# Fitting an antibody around a pair of tryptophans

The starting design is an antibody Fv whose heavy and light chains close around a short loop, and the strands beside it, on a Nocardiopsis protein of peptidase inhibitor family I36.

Target sequence: MSEVMRAAALTLGSAVLATALTSPPAHAQEPAAVEAAACSFYANSPYKSASKTVAARAGSSGCPNNWSFDVYLESSRWWGWARDSHVRWVGSSSRTLSAGCAGTHDHRLRIIGNNGAWTSGKTSSTVTLTC

Starting design: VH: QVQLVQSGAEVKKPGSSVKVSCKTSGGTFTDYYINWVRQAPGQGPEWMGRVNLNSGATNYAQKFQGRITITADKSTSTAYMELSSLTSEDTAIYYCARAVYDPSGRYLGYWGQGTLVTVSS VL: QSVLTQPPSASGTPGQRVTISCSGSSSNIGDYDVNWYQHLPGTAPKLLMSSENKPASGVPARFSGSKSGTSASLAISGLRSEDEADYYCASEDDSLKAGVFGGGTKLTVL

Modelled complex:
Amino acid sequence: MSEVMRAAALTLGSAVLATALTSPPAHAQEPAAVEAAACSFYANSPYKSASKTVAARAGSSGCPNNWSFDVYLESSRWWGWARDSHVRWVGSSSRTLSAGCAGTHDHRLRIIGNNGAWTSGKTSSTVTLTC
Amino acid sequence: QVQLVQSGAEVKKPGSSVKVSCKTSGGTFTDYYINWVRQAPGQGPEWMGRVNLNSGATNYAQKFQGRITITADKSTSTAYMELSSLTSEDTAIYYCARAVYDPSGRYLGYWGQGTLVTVSS
Amino acid sequence: QSVLTQPPSASGTPGQRVTISCSGSSSNIGDYDVNWYQHLPGTAPKLLMSSENKPASGVPARFSGSKSGTSASLAISGLRSEDEADYYCASEDDSLKAGVFGGGTKLTVL
């Protein structure tokens, strides 16, 4: 069980999935190119939503239901990045993640999309917040 | 499997420096930290600092600020910890470690085998 | 001197329940998770418990943990000779901006 290699999700580049990637098959791409260019997703920088709460918003739009998205609200702790909150959805949606906070730490939001064939994701700017 | 392999034991004289290596294999190399923790005889473990293996960014415990340098060589997936101005109180086993991300929590679950550094005249 | 305070030793006989305390402050245990490590001589420390009460993979159910205020506790029920080891609590500290550990408790099984 220990570490599933979630790290494959960590090798993310900045991508609007499927648009610029001429990758792959079906991508020559009359209607498919339009459909691929339509699917997009984002992760906004975290902010304090209350004195002891950090929040951040992520979303996807124009994405068919073969896309799944995992979103992690993270804080930089002494040992590494902690995953303070997690949500998952299929297709198009938007969600605000929140988590309790303490002290002064860097925070970020990461969104990882997967359509069965490949994975892409985005990471927000890192912000330093004091709780 | 994530594995951390450290350089061998060292015997040092007071006033000198030591540099311990920690080569990682398995897992991903993006945006994670290698932590350095030591344990002197009869003492609890003590966090010394960390380096992000991808970016090279570091954080040091205040006790070691000015004596410690932690670096990363991304091309070989190796972290290094150098401690200068050694005294006998620096005699300890030095460990590198990194976090495990699993449902049970957020903890240093992968540890190197340890490197004994003995400081004596 | 360790930031987190543990008794230096604990003991019990096979089958008994033993607890190991870990005392901190509002700058560490009061705000942050507590982890427990088991340390057998000649080996690296091994995670036993994370987030106060979540056992690591492969840890028997007879190990349990709790946190109240600025203190944490590790309990071992049904004590066995193989439980003889050093036990360390760990957390984060706001003032030191660092991970912090207890001084350790040597558990002896009589």

Every structure and outcome here is a computer prediction, with nothing measured. Antibody residues carry H: or L: for their chain and are numbered sequentially along it; target residues have no prefix.

The target's loop presents W78 and W79. H:W47 lies against the first, H:A99 and H:Y101 against the second, and H:L108 against both, while H:R50 and H:N35 hydrogen-bond to the loop's backbone. Around them, salt bridges join H:D31 to R108, H:R106 to D84 and L:E92 to R77. Each candidate is built from the best design so far, the incumbent, and compared with it.

## 1. What do H:T28F, H:T30F, H:Y110L and L:Y32I do together?

This candidate ranks lower. In CDR-L1, L:Y32 touches R77, A102 and H105 and hydrogen-bonds to the A102 backbone, whereas isoleucine keeps only the R77 contact. H:F30 reaches R108 and R110, but H:F28 and H:L110 find no lasting partner. The pose shifts, and H:N35 trades W79 for W78. Losing the light-chain tyrosine may matter, though its effect is not isolated.

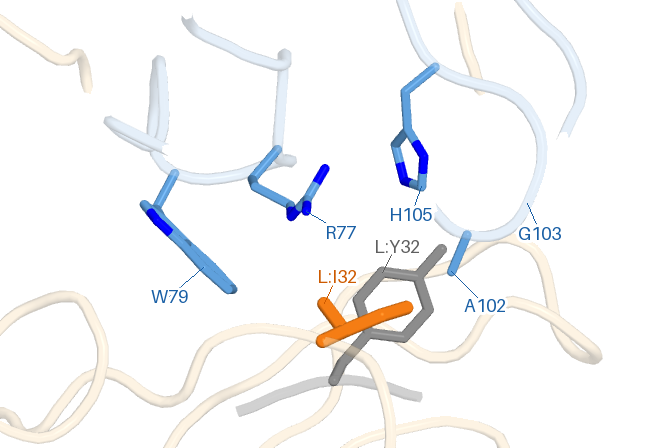
L:Y32I near R77, A102 and H105, with the old side chain gray, the new one orange and target residues blue. Throughout, dashed lines are the polar contacts of just the one model drawn; the discussion ignores those that don't recur across predictions.

## 2. How do H:R106L and H:L108W fare in CDR-H3?

The pair is expected to reduce affinity sharply, and the model cannot place the antibody reliably. Leucine cannot reproduce the arginine's salt bridge to D84, and tryptophan may be too large for the spot H:L108 fills against W78 and W79. Without a dependable structure, both explanations are conjecture.

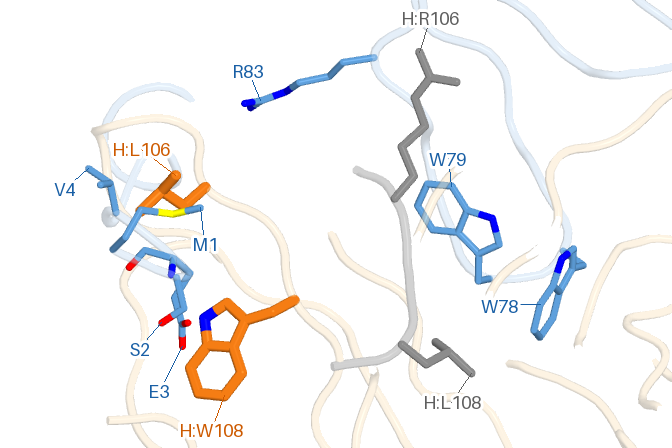
H:R106L and H:L108W laid onto the incumbent's pose near W78, W79 and R83.

## 3. What does H:A57K change in CDR-H2?

It ranks higher and becomes the incumbent. The alanine has no stable contact with the target, while the long, positively charged lysine forms a salt bridge with D106. That added charge pair is the likely source of the gain.

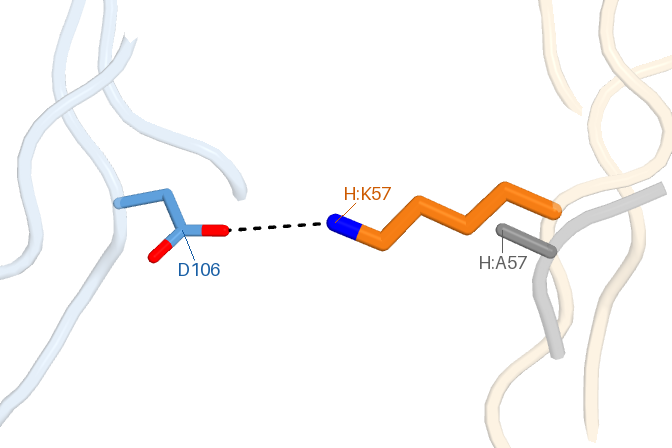
H:A57K beside the target's D106.

## 4. What happens with H:Y107G in CDR-H3?

Binding becomes more likely, by the model, and the glycine is kept. Both residues only graze W79, so the interesting changes lie elsewhere: L:S91 and L:E92 gain hydrogen bonds to W78, although H:Y33 leaves G80. Removing the ring may let the target's loop settle closer to the light chain.

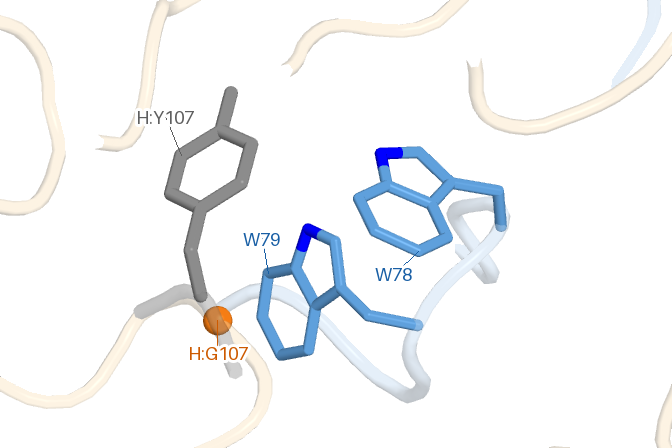
H:Y107G with W78 and W79.

## 5. How does L:A90L play out in CDR-L3?

The candidate ranks lower. Leucine rests against W78 just as alanine does, but the hydrogen bonds from L:S91 and L:E92 to that tryptophan disappear, along with its contact with L:F101. H:Y33 regains G80, yet the extra bulk seems to disturb a pocket that already fits.

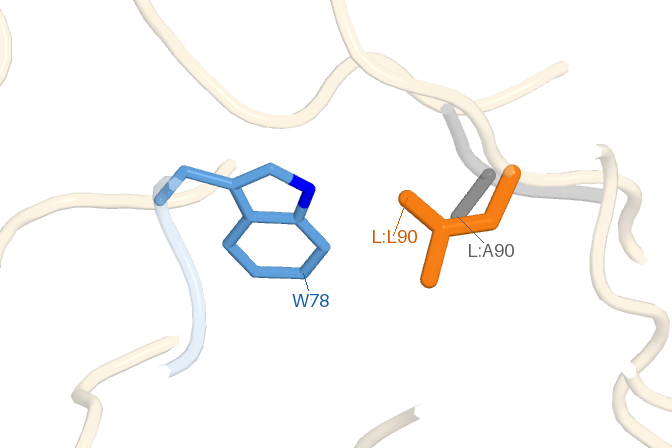
L:A90L next to W78.

## 6. What comes of L:E92W in CDR-L3?

A large reduction in affinity is expected. The glutamate does several jobs, pairing with R77 and hydrogen-bonding to both H105 and the W78 backbone. Tryptophan retains only the packing against W78. The heavy chain also loses its links from H:R50 to S76 and from H:K57 to D106, and new contacts between H:Y101 and R83 apparently cannot compensate.

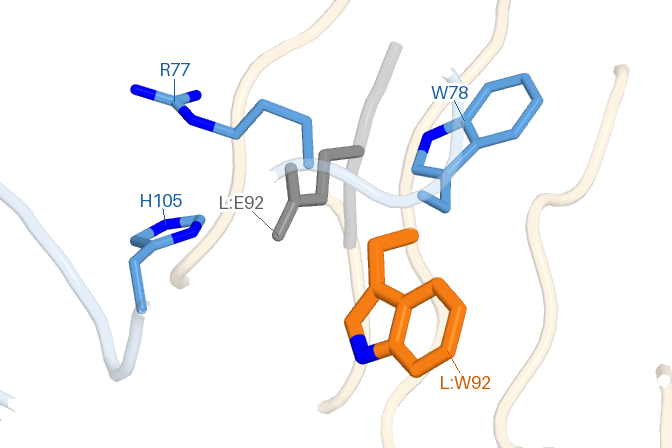
L:E92W among R77, W78 and H105.

## 7. Where do H:F29W, H:Y33K, H:L108G and L:A98G lead?

They rank far lower, with no trustworthy pose. In the incumbent, H:F29 and L:A98 only brush the target, but H:Y33 in CDR-H1 leans on W81 and H:L108 supports both loop tryptophans. Replacing those surfaces with a charged lysine and a glycine plausibly hollows out the interface, though no single substitution can be blamed.

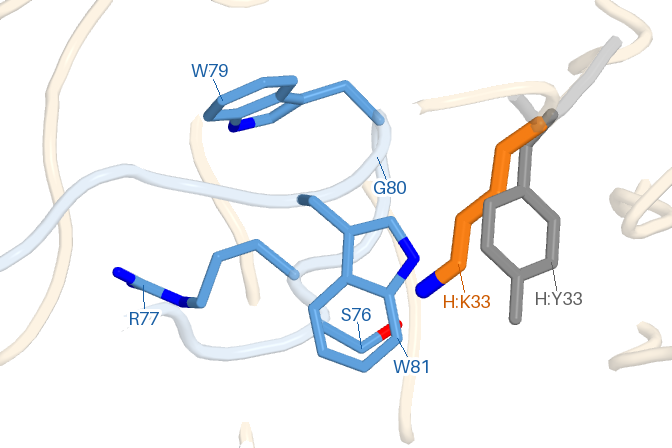
H:Y33K laid onto the incumbent's pose near S76, G80 and W81.

## 8. How does L:E92N compare?

This candidate is less likely to bind, by the model. Asparagine touches R77 and W78, but it is shorter than glutamate and neutral, and it makes neither the salt bridge nor the hydrogen bonds. The heavy-chain links to S76 and D106 vanish again. Taken with the tryptophan result, this suggests that the position needs glutamate's reach and charge.

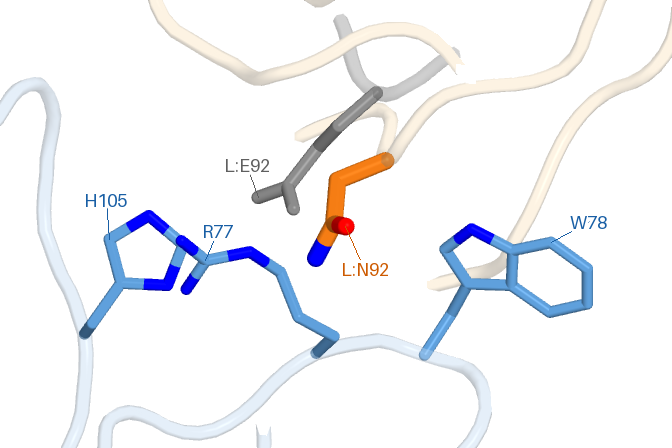
L:E92N with R77, W78 and H105.

## 9. What is the effect of H:G107M?

It is expected to reduce affinity. Methionine makes fuller contact with W79 than glycine does, but the antibody shifts: H:N35 moves from W79 to the W78 backbone, and H:D31 loses its salt bridge to R108. A side chain at this point in CDR-H3 appears to buy local packing at the expense of the wider fit.

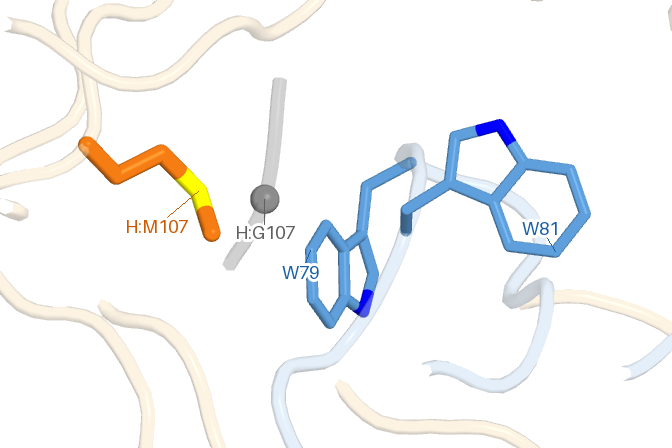
H:G107M near W79 and W81, with the incumbent laid onto the new pose.

## 10. How do H:N52Y and H:V100G fare together?

The pair ranks higher, and both are carried forward. In CDR-H2, tyrosine reaches R108 with a hydrogen bond where the shorter asparagine has no regular partner. H:D31 adds a salt bridge to R110, and H:Y33 picks up S76 and G80. Neither valine nor glycine at H:100 engages the target, but glycine could help by loosening CDR-H3, so the credit cannot be divided.

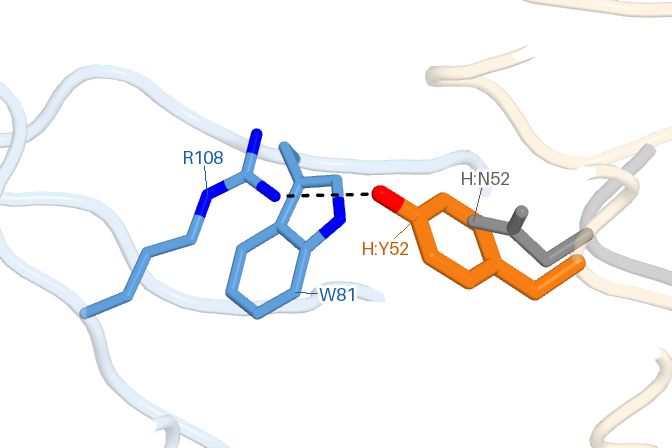
H:N52Y with W81 and R108.

## 11. What does L:Y32R do in CDR-L1?

By the model, it makes binding less likely. Arginine gives up the tyrosine's hold on A102 for hydrogen bonds to H105 and the T104 backbone, and neighboring L:D33 pairs with R77. Across the interface, however, H:Y33 and H:R50 lose S76 and H:K57 loses D106. Those distant losses seem to outweigh the local gains.

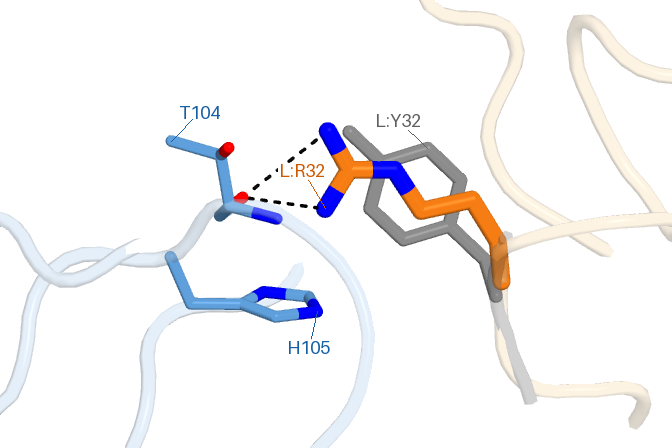
L:Y32R near T104 and H105, with the incumbent laid onto the new pose.

## 12. Where does H:P103T leave the design?

It ranks about the same, so the incumbent stays. This CDR-H3 proline has no persistent contact, and threonine only skims R83, which fits a position on the margin of the interface.

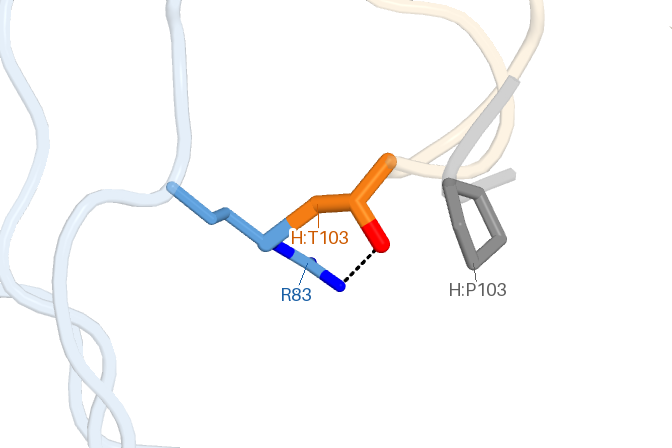
H:P103T beside R83, with the incumbent laid onto the new pose.

## 13. What follows from H:F29S, H:Y101P, H:S104E and H:R106G?

The set is expected to enhance affinity, and all four substitutions enter the incumbent. In CDR-H3, H:E104 forms a salt bridge with R83 that serine cannot make. Removing H:R106 sacrifices bonds to D84 and the R83 backbone, but also takes a positive charge away from R77, and L:D33 now pairs with R77 and hydrogen-bonds to W79. H:S29 and H:P101 make no sustained contact. Better charge matching is a reasonable reading, although the four are only tested together.

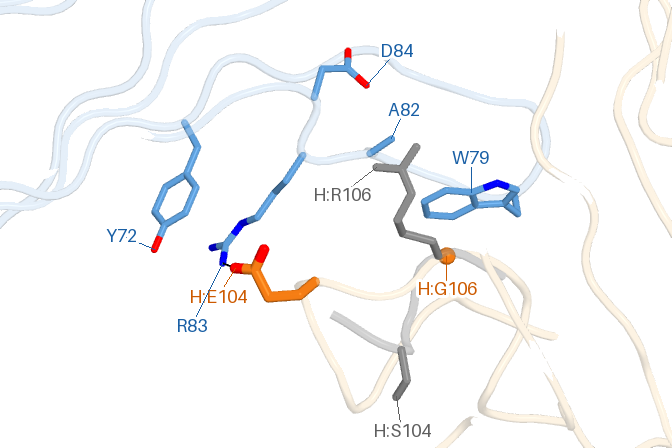
H:R106G and H:S104E with W79, R83 and D84.

## 14. What happens with H:R50I, H:G107L, L:D94S and L:G99M?

The candidate ranks far lower and adopts a different pose. In CDR-H2, H:R50 hydrogen-bonds to S76 and the backbone of R77 and W78, while isoleucine can only nestle against W79, as H:L107 also does. The two CDR-L3 positions have marginal contact at most, before or after. The lost hydrogen bonds and renewed bulk at H:107 are both plausible causes.

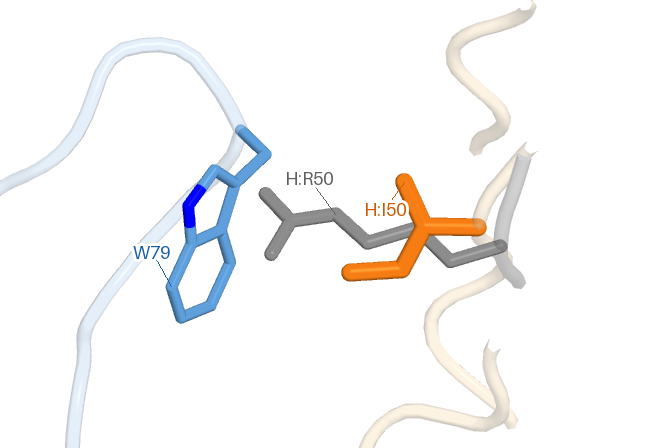
H:R50I near W79, with the incumbent laid onto the new pose.

## 15. How do H:Y33V, H:N35Y, H:G106R and L:S91I play out?

Binding is far less likely, by the model, and no convincing pose emerges. In CDR-H1, valine lacks the hydroxyl and ring that H:Y33 offers to S76, G80 and W81, and tyrosine may crowd the place where H:N35 bonds to the W79 backbone. Arginine could also revive the repulsion with R77, while L:I91 adds bulk near W78. Their separate effects remain unknown.

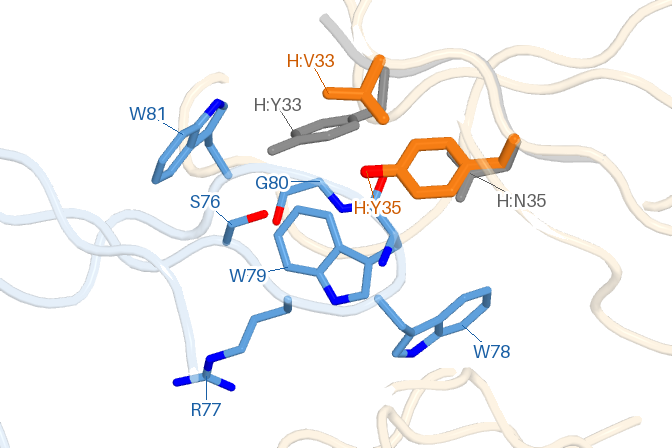
H:N35Y and H:Y33V laid onto the incumbent's pose beside target residues S76 through W81.

## 16. What comes of H:Y52N, H:G106P, H:G107Y and L:A98S?

Together they rank lower. Proline and tyrosine press on W79 more than the CDR-H3 glycines do, and L:98 stays at the fringe of W78. But asparagine at H:52 drops the hydrogen bond to R108, and the salt bridges from H:D31 to R110 and L:D33 to R77 also go. Extra packing on W79 again seems a poor trade for the surrounding polar contacts.

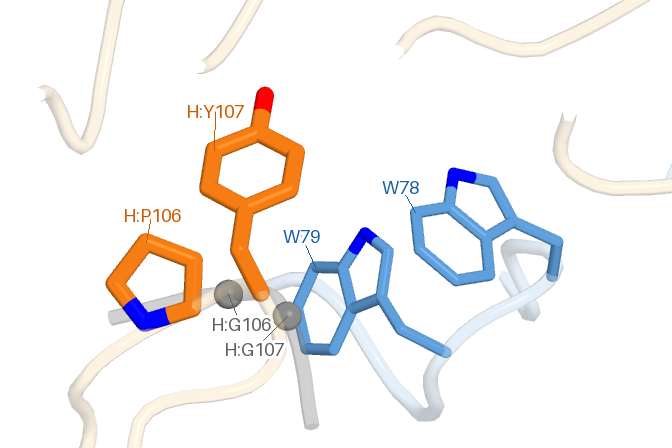
H:G107Y and H:G106P with W78 and W79.

## 17. What does H:G105I do in CDR-H3?

Predicted affinity is essentially unchanged, and the incumbent remains. Glycine brushes W79, whereas isoleucine has no consistent contact. L:D33 loses its bonds to R77 and W79, and the contacts do not explain why that costs so little.

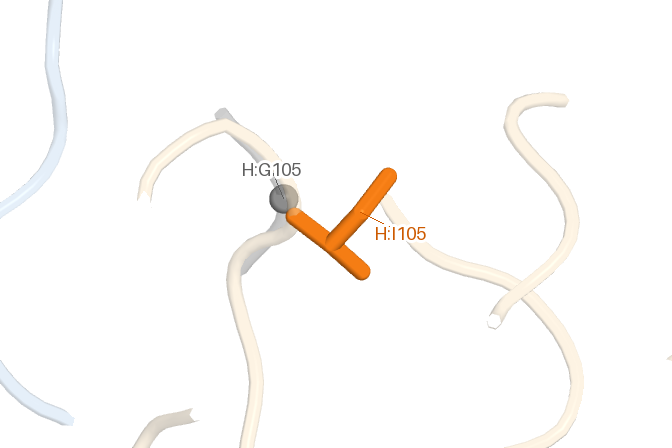
H:G105I, with no target residue close enough to draw.

## The final design and what this target wants

The best design is candidate 13, which ranks far higher than the start and has a confidently predicted interface. It carries H:F29S, H:N52Y, H:A57K, H:V100G, H:Y101P, H:S104E, H:R106G and H:Y107G, with the light chain unchanged.

Final design: VH: QVQLVQSGAEVKKPGSSVKVSCKTSGGTSTDYYINWVRQAPGQGPEWMGRVYLNSGKTNYAQKFQGRITITADKSTSTAYMELSSLTSEDTAIYYCARAGPDPEGGGLGYWGQGTLVTVSS VL: QSVLTQPPSASGTPGQRVTISCSGSSSNIGDYDVNWYQHLPGTAPKLLMSSENKPASGVPARFSGSKSGTSASLAISGLRSEDEADYYCASEDDSLKAGVFGGGTKLTVL

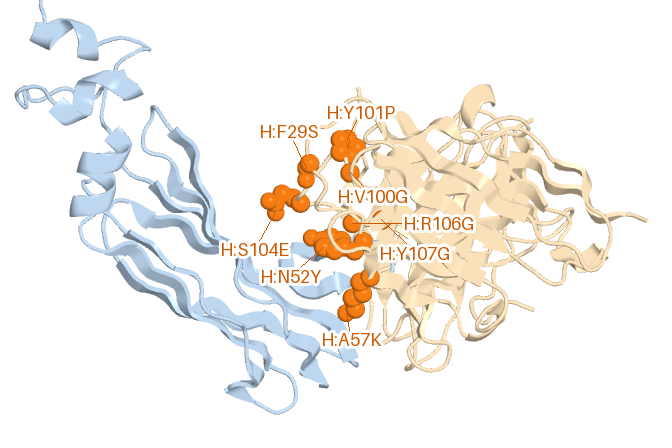
The whole final complex, with the target pale blue, the antibody pale orange and side chains that differ from the start as orange spheres.

The predictions favor a snug pocket for W78 and W79, lined by nonpolar H:W47, H:L108 and L:F101 and the small alanines H:A99 and L:A90. Polar side chains secure the loop's backbone: arginine at H:50, asparagine at H:35 and glutamate at L:92. Tyrosines at H:33 and L:32 cover the flanks. The preferences at L:32, L:90 and L:92 are tested singly, while the others rest on modelled contacts or grouped substitutions.

Around the pocket, the model prefers complementary charges. Acidic H:D31, H:E104 and L:D33 meet the target's arginines, H:Y52 hydrogen-bonds to R108, and H:K57 pairs with D106.

The predictions argue against bulk at L:90 or H:107, against replacing L:E92 or L:Y32 and, more tentatively, against a positive charge at H:106 near R77. They favor leaving the tryptophan loop enough room to sit with its hydrogen bonds and the surrounding salt bridges intact.